The target was a type II toxin-antitoxin system MqsA family antitoxin from the Telluria group.

Target sequence: MDGKQKPPSSSDSTTSPSSSSPSTLFDARCAYCGEAGLEVRRVTRHFGRNEHLLLIENIPLYHCPHCAADYFSAQTMHEIERIKSQRLTLAVPRSVPIAEFRS

Starting antibody Fv, numbered sequentially along each chain: VH: QVQLKESGPGLVQPSQTLSLTCTVSGFSLTDQGVNWVRQATGRGLEWMGGVIPLGKTKYNSALKSRLTITRDTSKSQVFLKMHSLQSEDTATYYCARRHIDDDGFVIAFDAWGQGTTVTVSS VL: DIQMTQSPASLSASLGETVTIECRASEDTNGFLAWYQQKPGKSPQLLIYNAAFLYTGVPSRFSGSGSGTQYSLKINSLQSEDVASYFCQHYFFVPLTFGGGTKLELK

Predicted structure:
């Protein structure tokens, strides 16, 4: 193992694999436990409330099979904040049906 | 509210074993990790090791041969044992939380105990 | 292991000044870089994580920047309560390592 750590590489993900099968395409070490074998999953997260709700889809989430950590890379975290701050230009409005649960 | 508190002896003799306890509240050890960090007077901070939510432990390689970290999740306690103490082990010992928040952001040490000072008399 | 080199080791500044503390890593930390403040007799307190994210409750006069192997902490408009030691730390992977610290004093 060389002494230099690499972030996960997008060059190994030019093909769109099934979302049900995580891939160990990266040689990066887990930011939490340090073990190799990170897996990438694509997730949707919501931010804000009510009329200010924002959904961000297709966010790359790292999963470590050794420590079960699920986390975003620092670059992904900054991109999430950029999207939140520029939502008027980056988000596309869509209608979402909302149902209320009756007690 | 998250709290951590270190406890243990303040004075030990060389070659003895140090035993420290970190008692936590406001979070579960099955959800978040706890680490030990020490600081000799007027010096930098040294990460010693830690335990993650699944129970696996990681150690600073310089200390690994004499350091054991364990936990009791039902008592919300993390333990440190370090054998073969020497005068350079005199330090303030902290436990600190490290976790991933609900949004998936890796958080550094965002909660620390007050620290417990251990003096190794020669 | 990633070694953290912090500069300067000590710094004197006047109230209202802007100060900058530097932190260099021996390897890319992928942005997993934190800054801590430690006042005498107290435990460290988190200021900045992920290089530039301000931790809850930290005054906005603190800011972090940098990427890769080079990071900075900036304190705008220095206040008397900012007299402390400051440490950078990477948390990319174990072992976690801290910079040697910067002691900030008032002139």
């Amino acid at each position: 193992m060389d002494g230099k750590q690499k972030p996960p590489s997008s060059s190994d993900s030019t093909t769109s694999p099934s979302s049900s099968s995580p891939s160990t395409l990266f040689d990066a070490r887990c930011a939490y436990c340090g073990e190799a074998g990170l897996e990438v999953r694509r997730v949707t997260r919501h931010f804000g409330r009510n009329e200010h709700l924002l959904l961000i889809e297709n966010i790359p989430l790292y999963h470590c099979p050794h420590c079960a950590a699920d986390y975003f890379s620092a670059q992904t975290m900054h991109e999430i904040e950029r999207i939140k701050s520029q939502r008027l230009t980056l988000a596309v409005p869509r209608s979402v049906p909302i149902a209320e649960f009756r007690s | 509210q998250v709290q951590l508190k270190e406890s243990g002896p303040g004075l030990v003799q060389p070659s003895q074993t140090l035993s420290l306890t970190c008692t936590v509240s406001g979070f579960s050890l099955t959800d978040q990790g706890v680490n030990w960090v020490r600081q000799a007077t007027g010096r930098g901070l040294e990460w010693m090791g830690g335990v993650i939510p699944l129970g696996k432990t990681k150690y600073n390689s310089a200390l690994k041969s004499r350091l054991t970290i364990t936990r009791d999740t039902s008592k919300s306690q993390v333990f440190l044992k370090m054998h073969s103490l020497q005068s350079e082990d005199t330090a303030t010992y902290y436990c600190a939380r490290r976790h991933i928040d609900d949004d998936g952001f890796v958080i550094a040490f965002d909660a620390w105990g007050q620290g417990t000072t251990v003096t190794v008399s020669s | 292991d990633i070694q953290m080199t912090q500069s300067p080791a000590s710094l004197s500044a006047s109230l209202g000044e802007t100060v900058t503390i530097e932190c260099r890593a021996s390897e890319d930390t992928n942005g997993f870089l934190a800054w801590y403040q430690q006042k005498p007799g107290k435990s460290p307190q988190l200021l900045i994580y992920n290089a530039a994210f301000l931790y809850t409750g930290v005054p906005s006069r603190f800011s972090g920047s940098g990427s890769g192997t080079q990071y900075s902490l900036k304190i705008n408009s220095l206040q008397s309560e900012d007299v402390a030691s400051y440490f950078c730390q990477h948390y990319f992977f174990v072992p976690l390592t801290f910079g040697g610290g910067t002691k900030l004093e008032l002139k």

All structures and binding changes here were computed predictions, not measurements.

## Mutant 1

Heavy-chain L54M + light-chain E27H changed a leucine resting against target C67 and a glutamate with no lasting target contact. Predicted binding strength seemed level with the starting design, which remained the working design. M54 still met C67 and H27 found no partner, so the exchange of one hydrophobic chain for another apparently changed little.

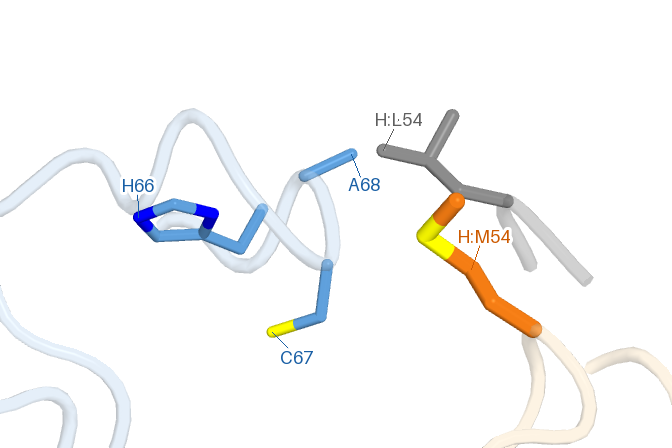
Heavy-chain L54M near target H66, C67 and A68, with the old side chain gray, the new one orange and target residues blue. Each close-up shows one of several predicted models, with close polar atoms joined by dashes; the text follows the consensus of the predictions, so the two can differ.

## Mutant 2

Heavy-chain R98L + light-chain F92K replaced an arginine that lay against target Y32 and hydrogen-bonded to the A31 and Y32 backbone, and a phenylalanine that touched and backbone-bonded to target A31. Under these mutations, predicted affinity hardly moved, and neither was kept. L98 retained the packing and its own backbone bond to Y32, while K92 only grazed the target. In a shifted pose, heavy-chain D103 and V106 reached target R45 and M77, perhaps offsetting the losses.

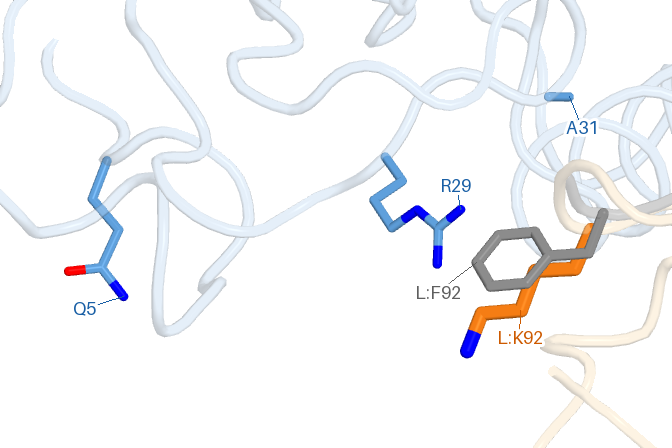
Light-chain F92K with target Q5, R29 and A31.

## Mutant 3

Heavy-chain P53Y + R98K altered two residues that leaned on target Y32. This mutant was expected to bind more weakly than the working design and was dropped. Y53 still touched Y32, but K98 kept only a bond to the target A31 backbone. Losing hold of Y32 may have mattered, though removing the loop-stiffening proline could also have contributed.

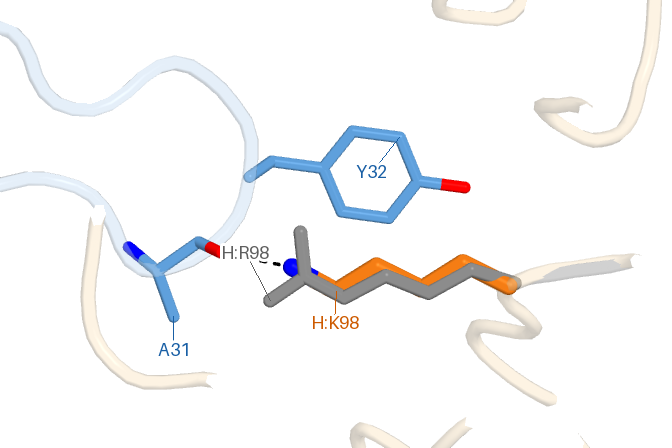
Heavy-chain R98K with target A31 and Y32, the old binder overlaid on the new pose.

## Mutant 4

Light-chain Y91F + F92V changed neighbouring CDR-L3 residues, the first brushing target A31 and the second bonded to it. With both introduced, the prediction was looser binding, and they were discarded. V92 lost the packing and backbone bond, but so had K92 without a net penalty. The missing Y91 hydroxyl or valine's branching might have contributed; the contacts did not settle it.

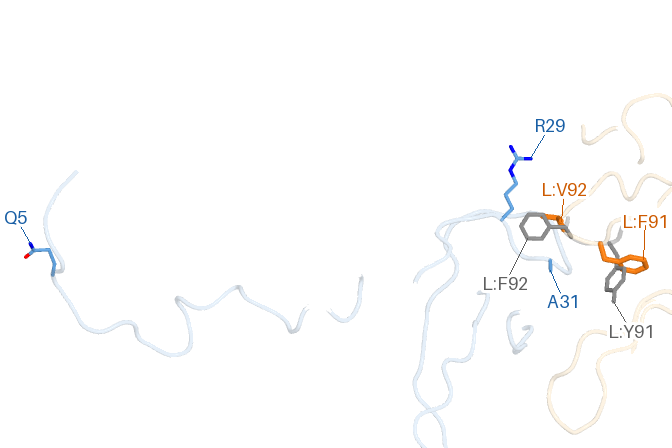
Light-chain Y91F + F92V with target Q5, R29 and A31.

## Mutant 5

Light-chain N30K lengthened a CDR-L1 residue that just skimmed target A74. The predicted outcome was essentially no change in affinity, so the working design stood. The lysine reached target F26, a contact that apparently added little.

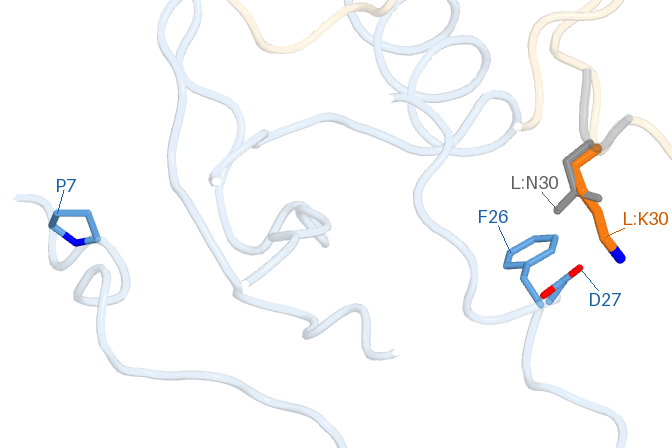
Light-chain N30K with target P7, F26 and D27.

## Mutant 6

Light-chain F32Y added a hydroxyl to a ring lying against target A31, Y71 and S73. With it applied, modelled binding stayed flat, and it was not adopted. The tyrosine gained packing and a backbone-directed hydrogen bond at target A74 but left Y71, probably an even trade.

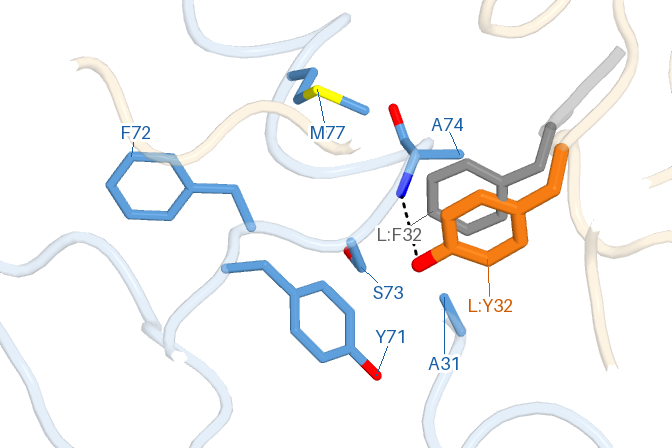
Light-chain F32Y among target A31, Y71, F72, S73, A74 and M77.

## Mutant 7

Heavy-chain I52L + D103K changed an isoleucine contacting target Y32 and C67, and a CDR-H3 aspartate at the fringe of target F72. Predicted binding strength rose, and this became the working design. The pose shifted, with L52 meeting target Y32 and C33. K103 lay along target R45 and F47, bonding to R45 through its own backbone and to the backbone of H46. Lysine's long hydrocarbon stem and terminal amine plausibly suited this strand better than a short acid, although neither mutation was tested alone.

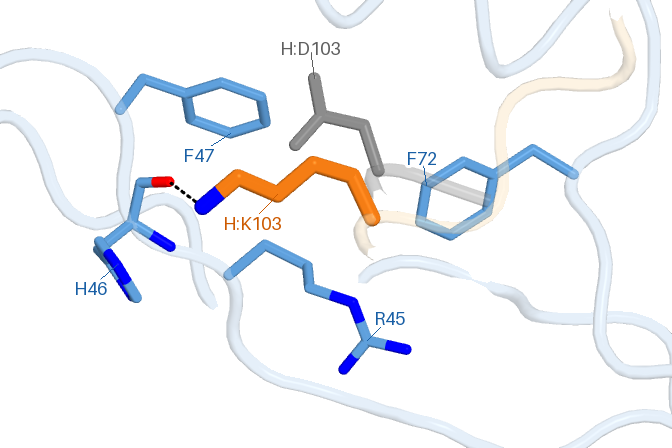
Heavy-chain D103K with target R45, H46, F47 and F72.

## Mutant 8

Light-chain N30K returned on the new background, where the asparagine again only skimmed target A74. This time predicted affinity moved upward, and the mutation was carried forward. K30 itself remained marginal, while heavy-chain G33 and R98 gained hydrogen bonds to target Y32 and heavy-chain I100 reached target A69. The benefit therefore seemed indirect and dependent on the earlier mutations.

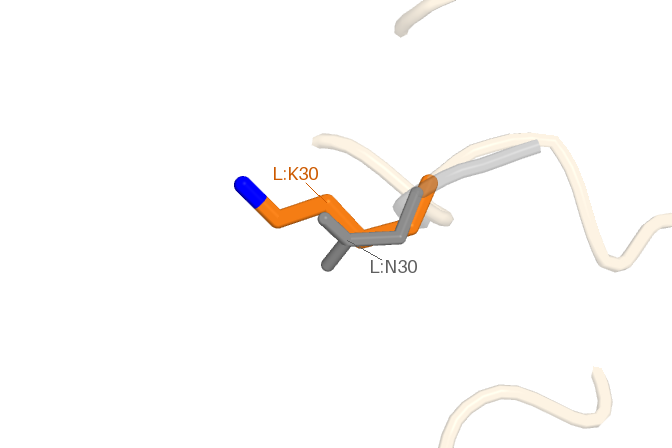
Light-chain N30K, with no target residue close enough to draw.

## Mutant 9

Heavy-chain G104W + light-chain G31V enlarged two glycines, the first paired backbone to backbone with target F72 and the second barely reaching target A74. The mutant was predicted to bind far more weakly and was set aside. W104 kept that pairing and spread over target R45, L61 and D70 to F72, while V31 met A74. However, the pose moved and heavy-chain K103 lost its bonds to target H46. Added bulk or lost glycine flexibility probably outweighed the extra contact.

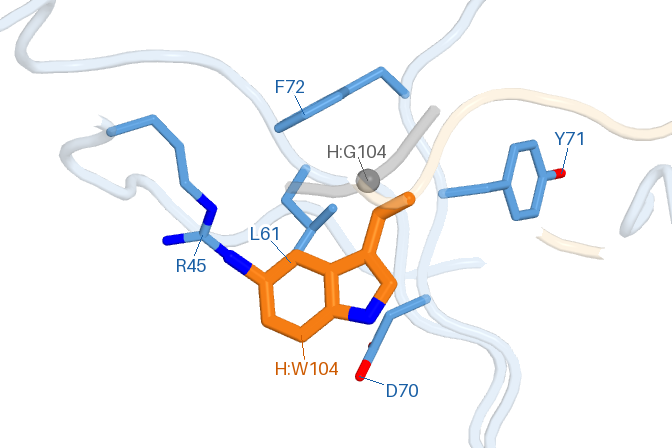
Heavy-chain G104W with target R45, L61, D70, Y71 and F72.

## Mutant 10

Heavy-chain L54R + R98L + K103Y + light-chain F92K replaced residues touching, respectively, target C67 and A68, Y32, the R45 to F47 strand, and A31. Together they gave much looser predicted binding, and none was kept. Y103 preserved the strand contacts, but R54 and K92 scarcely engaged, and heavy-chain positions 33 and 98 lost their hydrogen bonds to Y32. Since R98L + F92K had been tolerated earlier, the other mutations or the changed background were likely involved, a charge being a poor match for C67.

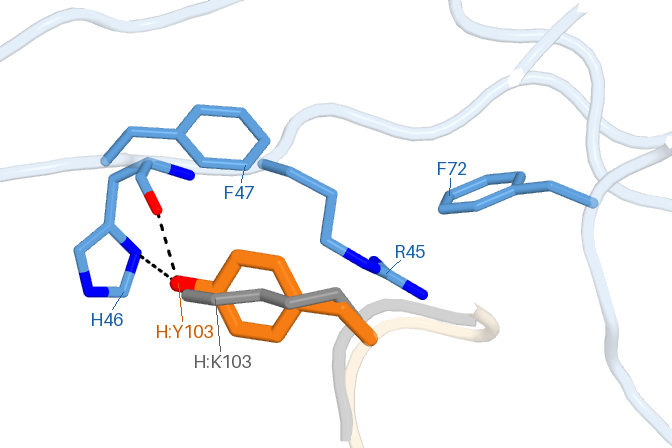
Heavy-chain K103Y with target R45, H46, F47 and F72.

## Mutant 11

Heavy-chain G104D + light-chain K30W changed the glycine paired with target F72 and the lysine near target A74. The predicted outcome was a large loss of affinity, and the working design stayed. No reliable binding arrangement emerged, so contacts offered no explanation. Both mutants lacking G104 had fared badly, hinting at a need for glycine, but each carried another mutation.

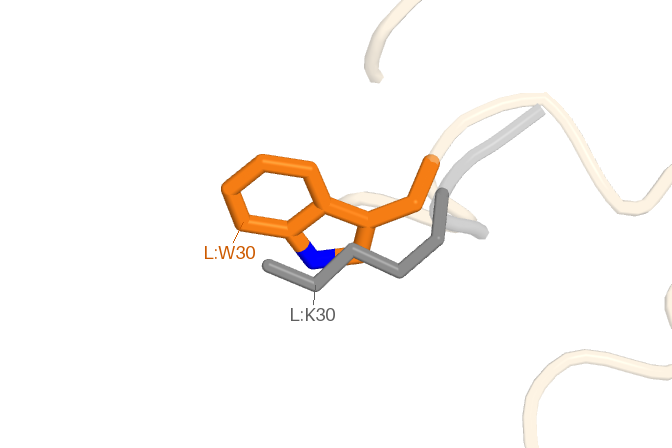
Light-chain K30W, with the mutant overlaid on the earlier design's pose and no target residue close enough to draw.

## Mutant 12

Heavy-chain G33K + L54I + R98M + V106L changed positions 33 and 98, both bonded to target Y32, along with the residues against target C67 and Y71. With these applied, predicted binding went up, giving a new working design. K33 and M98 both lay against Y32 and hydrogen-bonded with it, while I54 and L106 kept C67 and Y71. Heavy-chain I100 also bonded to Y32, and heavy-chain K56 traded a salt bridge with target E35 for a bond to the H66 backbone. Closer enclosure of Y32 by long, flexible chains may explain the gain, but no single mutation could be credited.

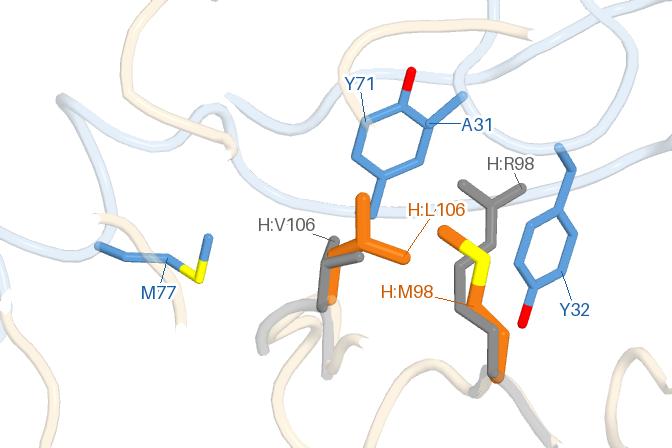
Heavy-chain R98M + V106L with target A31, Y32, Y71 and M77, the old binder overlaid on the new pose.

## Mutant 13

Heavy-chain K33W + K56N + light-chain Y91T + F92N replaced the lysines bonded to the target Y32 and H66 backbone, plus two aromatics now only skirting target A31. Predicted binding strength fell below that of the working design, which was retained. W33 touched Y32 without the hydrogen bond, N56 lost steady contact, and heavy-chain M98 came away from Y32. The light-chain positions stayed peripheral, so the weakened heavy-chain grip was a plausible cause.

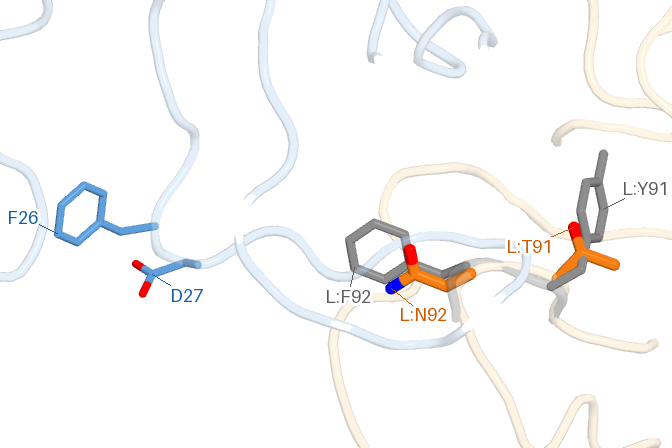
Light-chain Y91T + F92N with target F26 and D27.

## Mutant 14

Heavy-chain I100W + light-chain K30I changed an isoleucine bridging target Y32 and the A69 to Y71 strand, and the lysine near target A74. Under this pair, predicted affinity dropped sharply, and both were rejected. I30 remained marginal, while W100 bonded to the target D70 backbone but lost Y71 and the bond to Y32. The pose shifted, breaking hydrogen bonds from heavy-chain K56 and M98 and light-chain N50. Tryptophan was possibly too large for this central site.

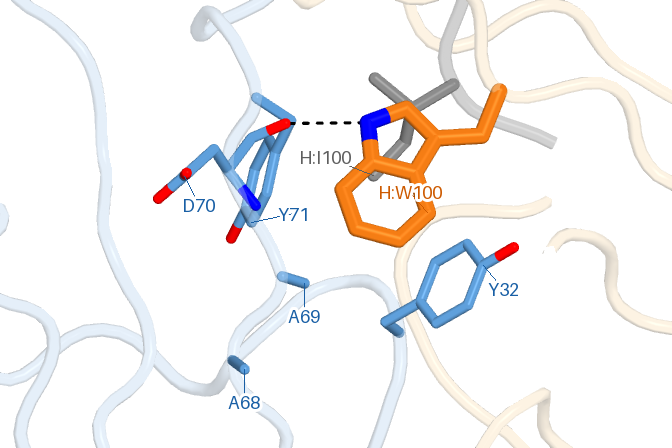
Heavy-chain I100W with target Y32, A68, A69, D70 and Y71.

## Mutant 15

Light-chain K30Q + F32Y + N50G + F93Y changed the lysine near target A74, the ring spanning target Y71 to M77, an asparagine gripping target A74, M77 and H78, and the ring against target R29. The mutant was expected to bind on par with the working design and was not adopted. Q30 and Y93 behaved like their predecessors. G50 kept only its backbone bond to H78, a loss perhaps balanced by Y32 of the light chain bonding to the target F72 and A74 backbone.

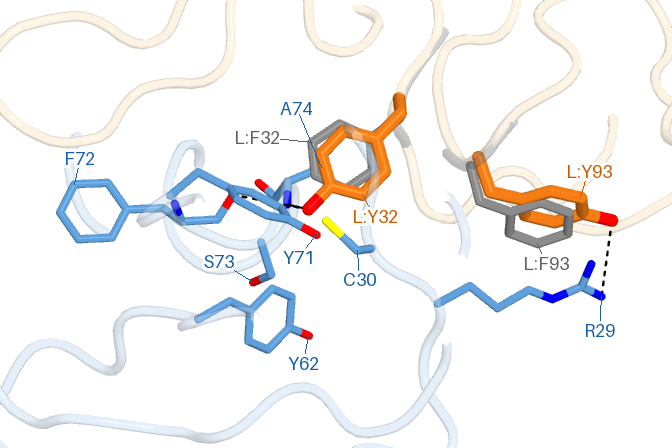
Light-chain F32Y + F93Y with target R29, C30, Y62, Y71, F72, S73 and A74.

## What the predictions favored

Mutant 12 was the best design, predicted to bind far better than the start and with a confidently modelled interface. It carried heavy-chain G33K + I52L + L54I + R98M + D103K + V106L and light-chain N30K.

Final sequence: VH: QVQLKESGPGLVQPSQTLSLTCTVSGFSLTDQKVNWVRQATGRGLEWMGGVLPIGKTKYNSALKSRLTITRDTSKSQVFLKMHSLQSEDTATYYCARMHIDDKGFLIAFDAWGQGTTVTVSS VL: DIQMTQSPASLSASLGETVTIECRASEDTKGFLAWYQQKPGKSPQLLIYNAAFLYTGVPSRFSGSGSGTQYSLKINSLQSEDVASYFCQHYFFVPLTFGGGTKLELK

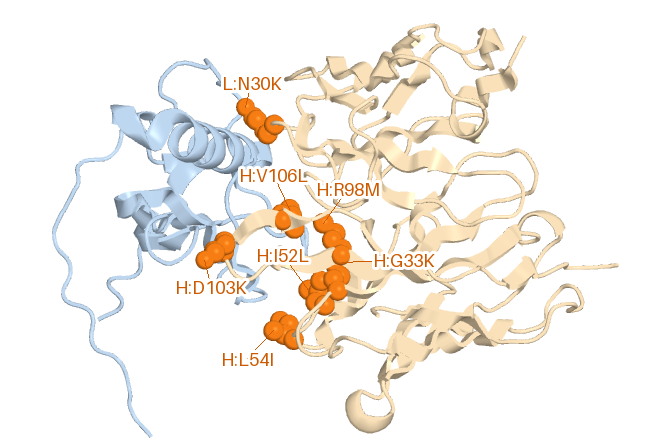
The final complex, with the target pale blue, the binder pale orange and side chains differing from the start as orange spheres.

The predictions favored surrounding target Y32 with heavy-chain K33, L52, P53, M98 and I100, combining nonring packing or a compact proline with hydrogen bonds involving the backbone. Target C67 suited a medium hydrophobic residue at heavy-chain 54, with heavy-chain K56 and K58 supplying polar contacts to target H66 and E35. In CDR-H3, the preferred arrangement was a long side chain at 103 along target R45 to F47, glycine at 104 paired with target F72, and hydrophobic F105 and L106 against target F72, M77, I80 and Y71.

Light-chain aromatics at 32 and 53 covered the target helix and its approach, and light-chain K30 helped only in context. The changes to avoid, all inferred from combined mutations, were replacing heavy-chain G104, placing tryptophan at heavy-chain 33 or 100, putting a charge at heavy-chain 54, and loosening the hold on target Y32.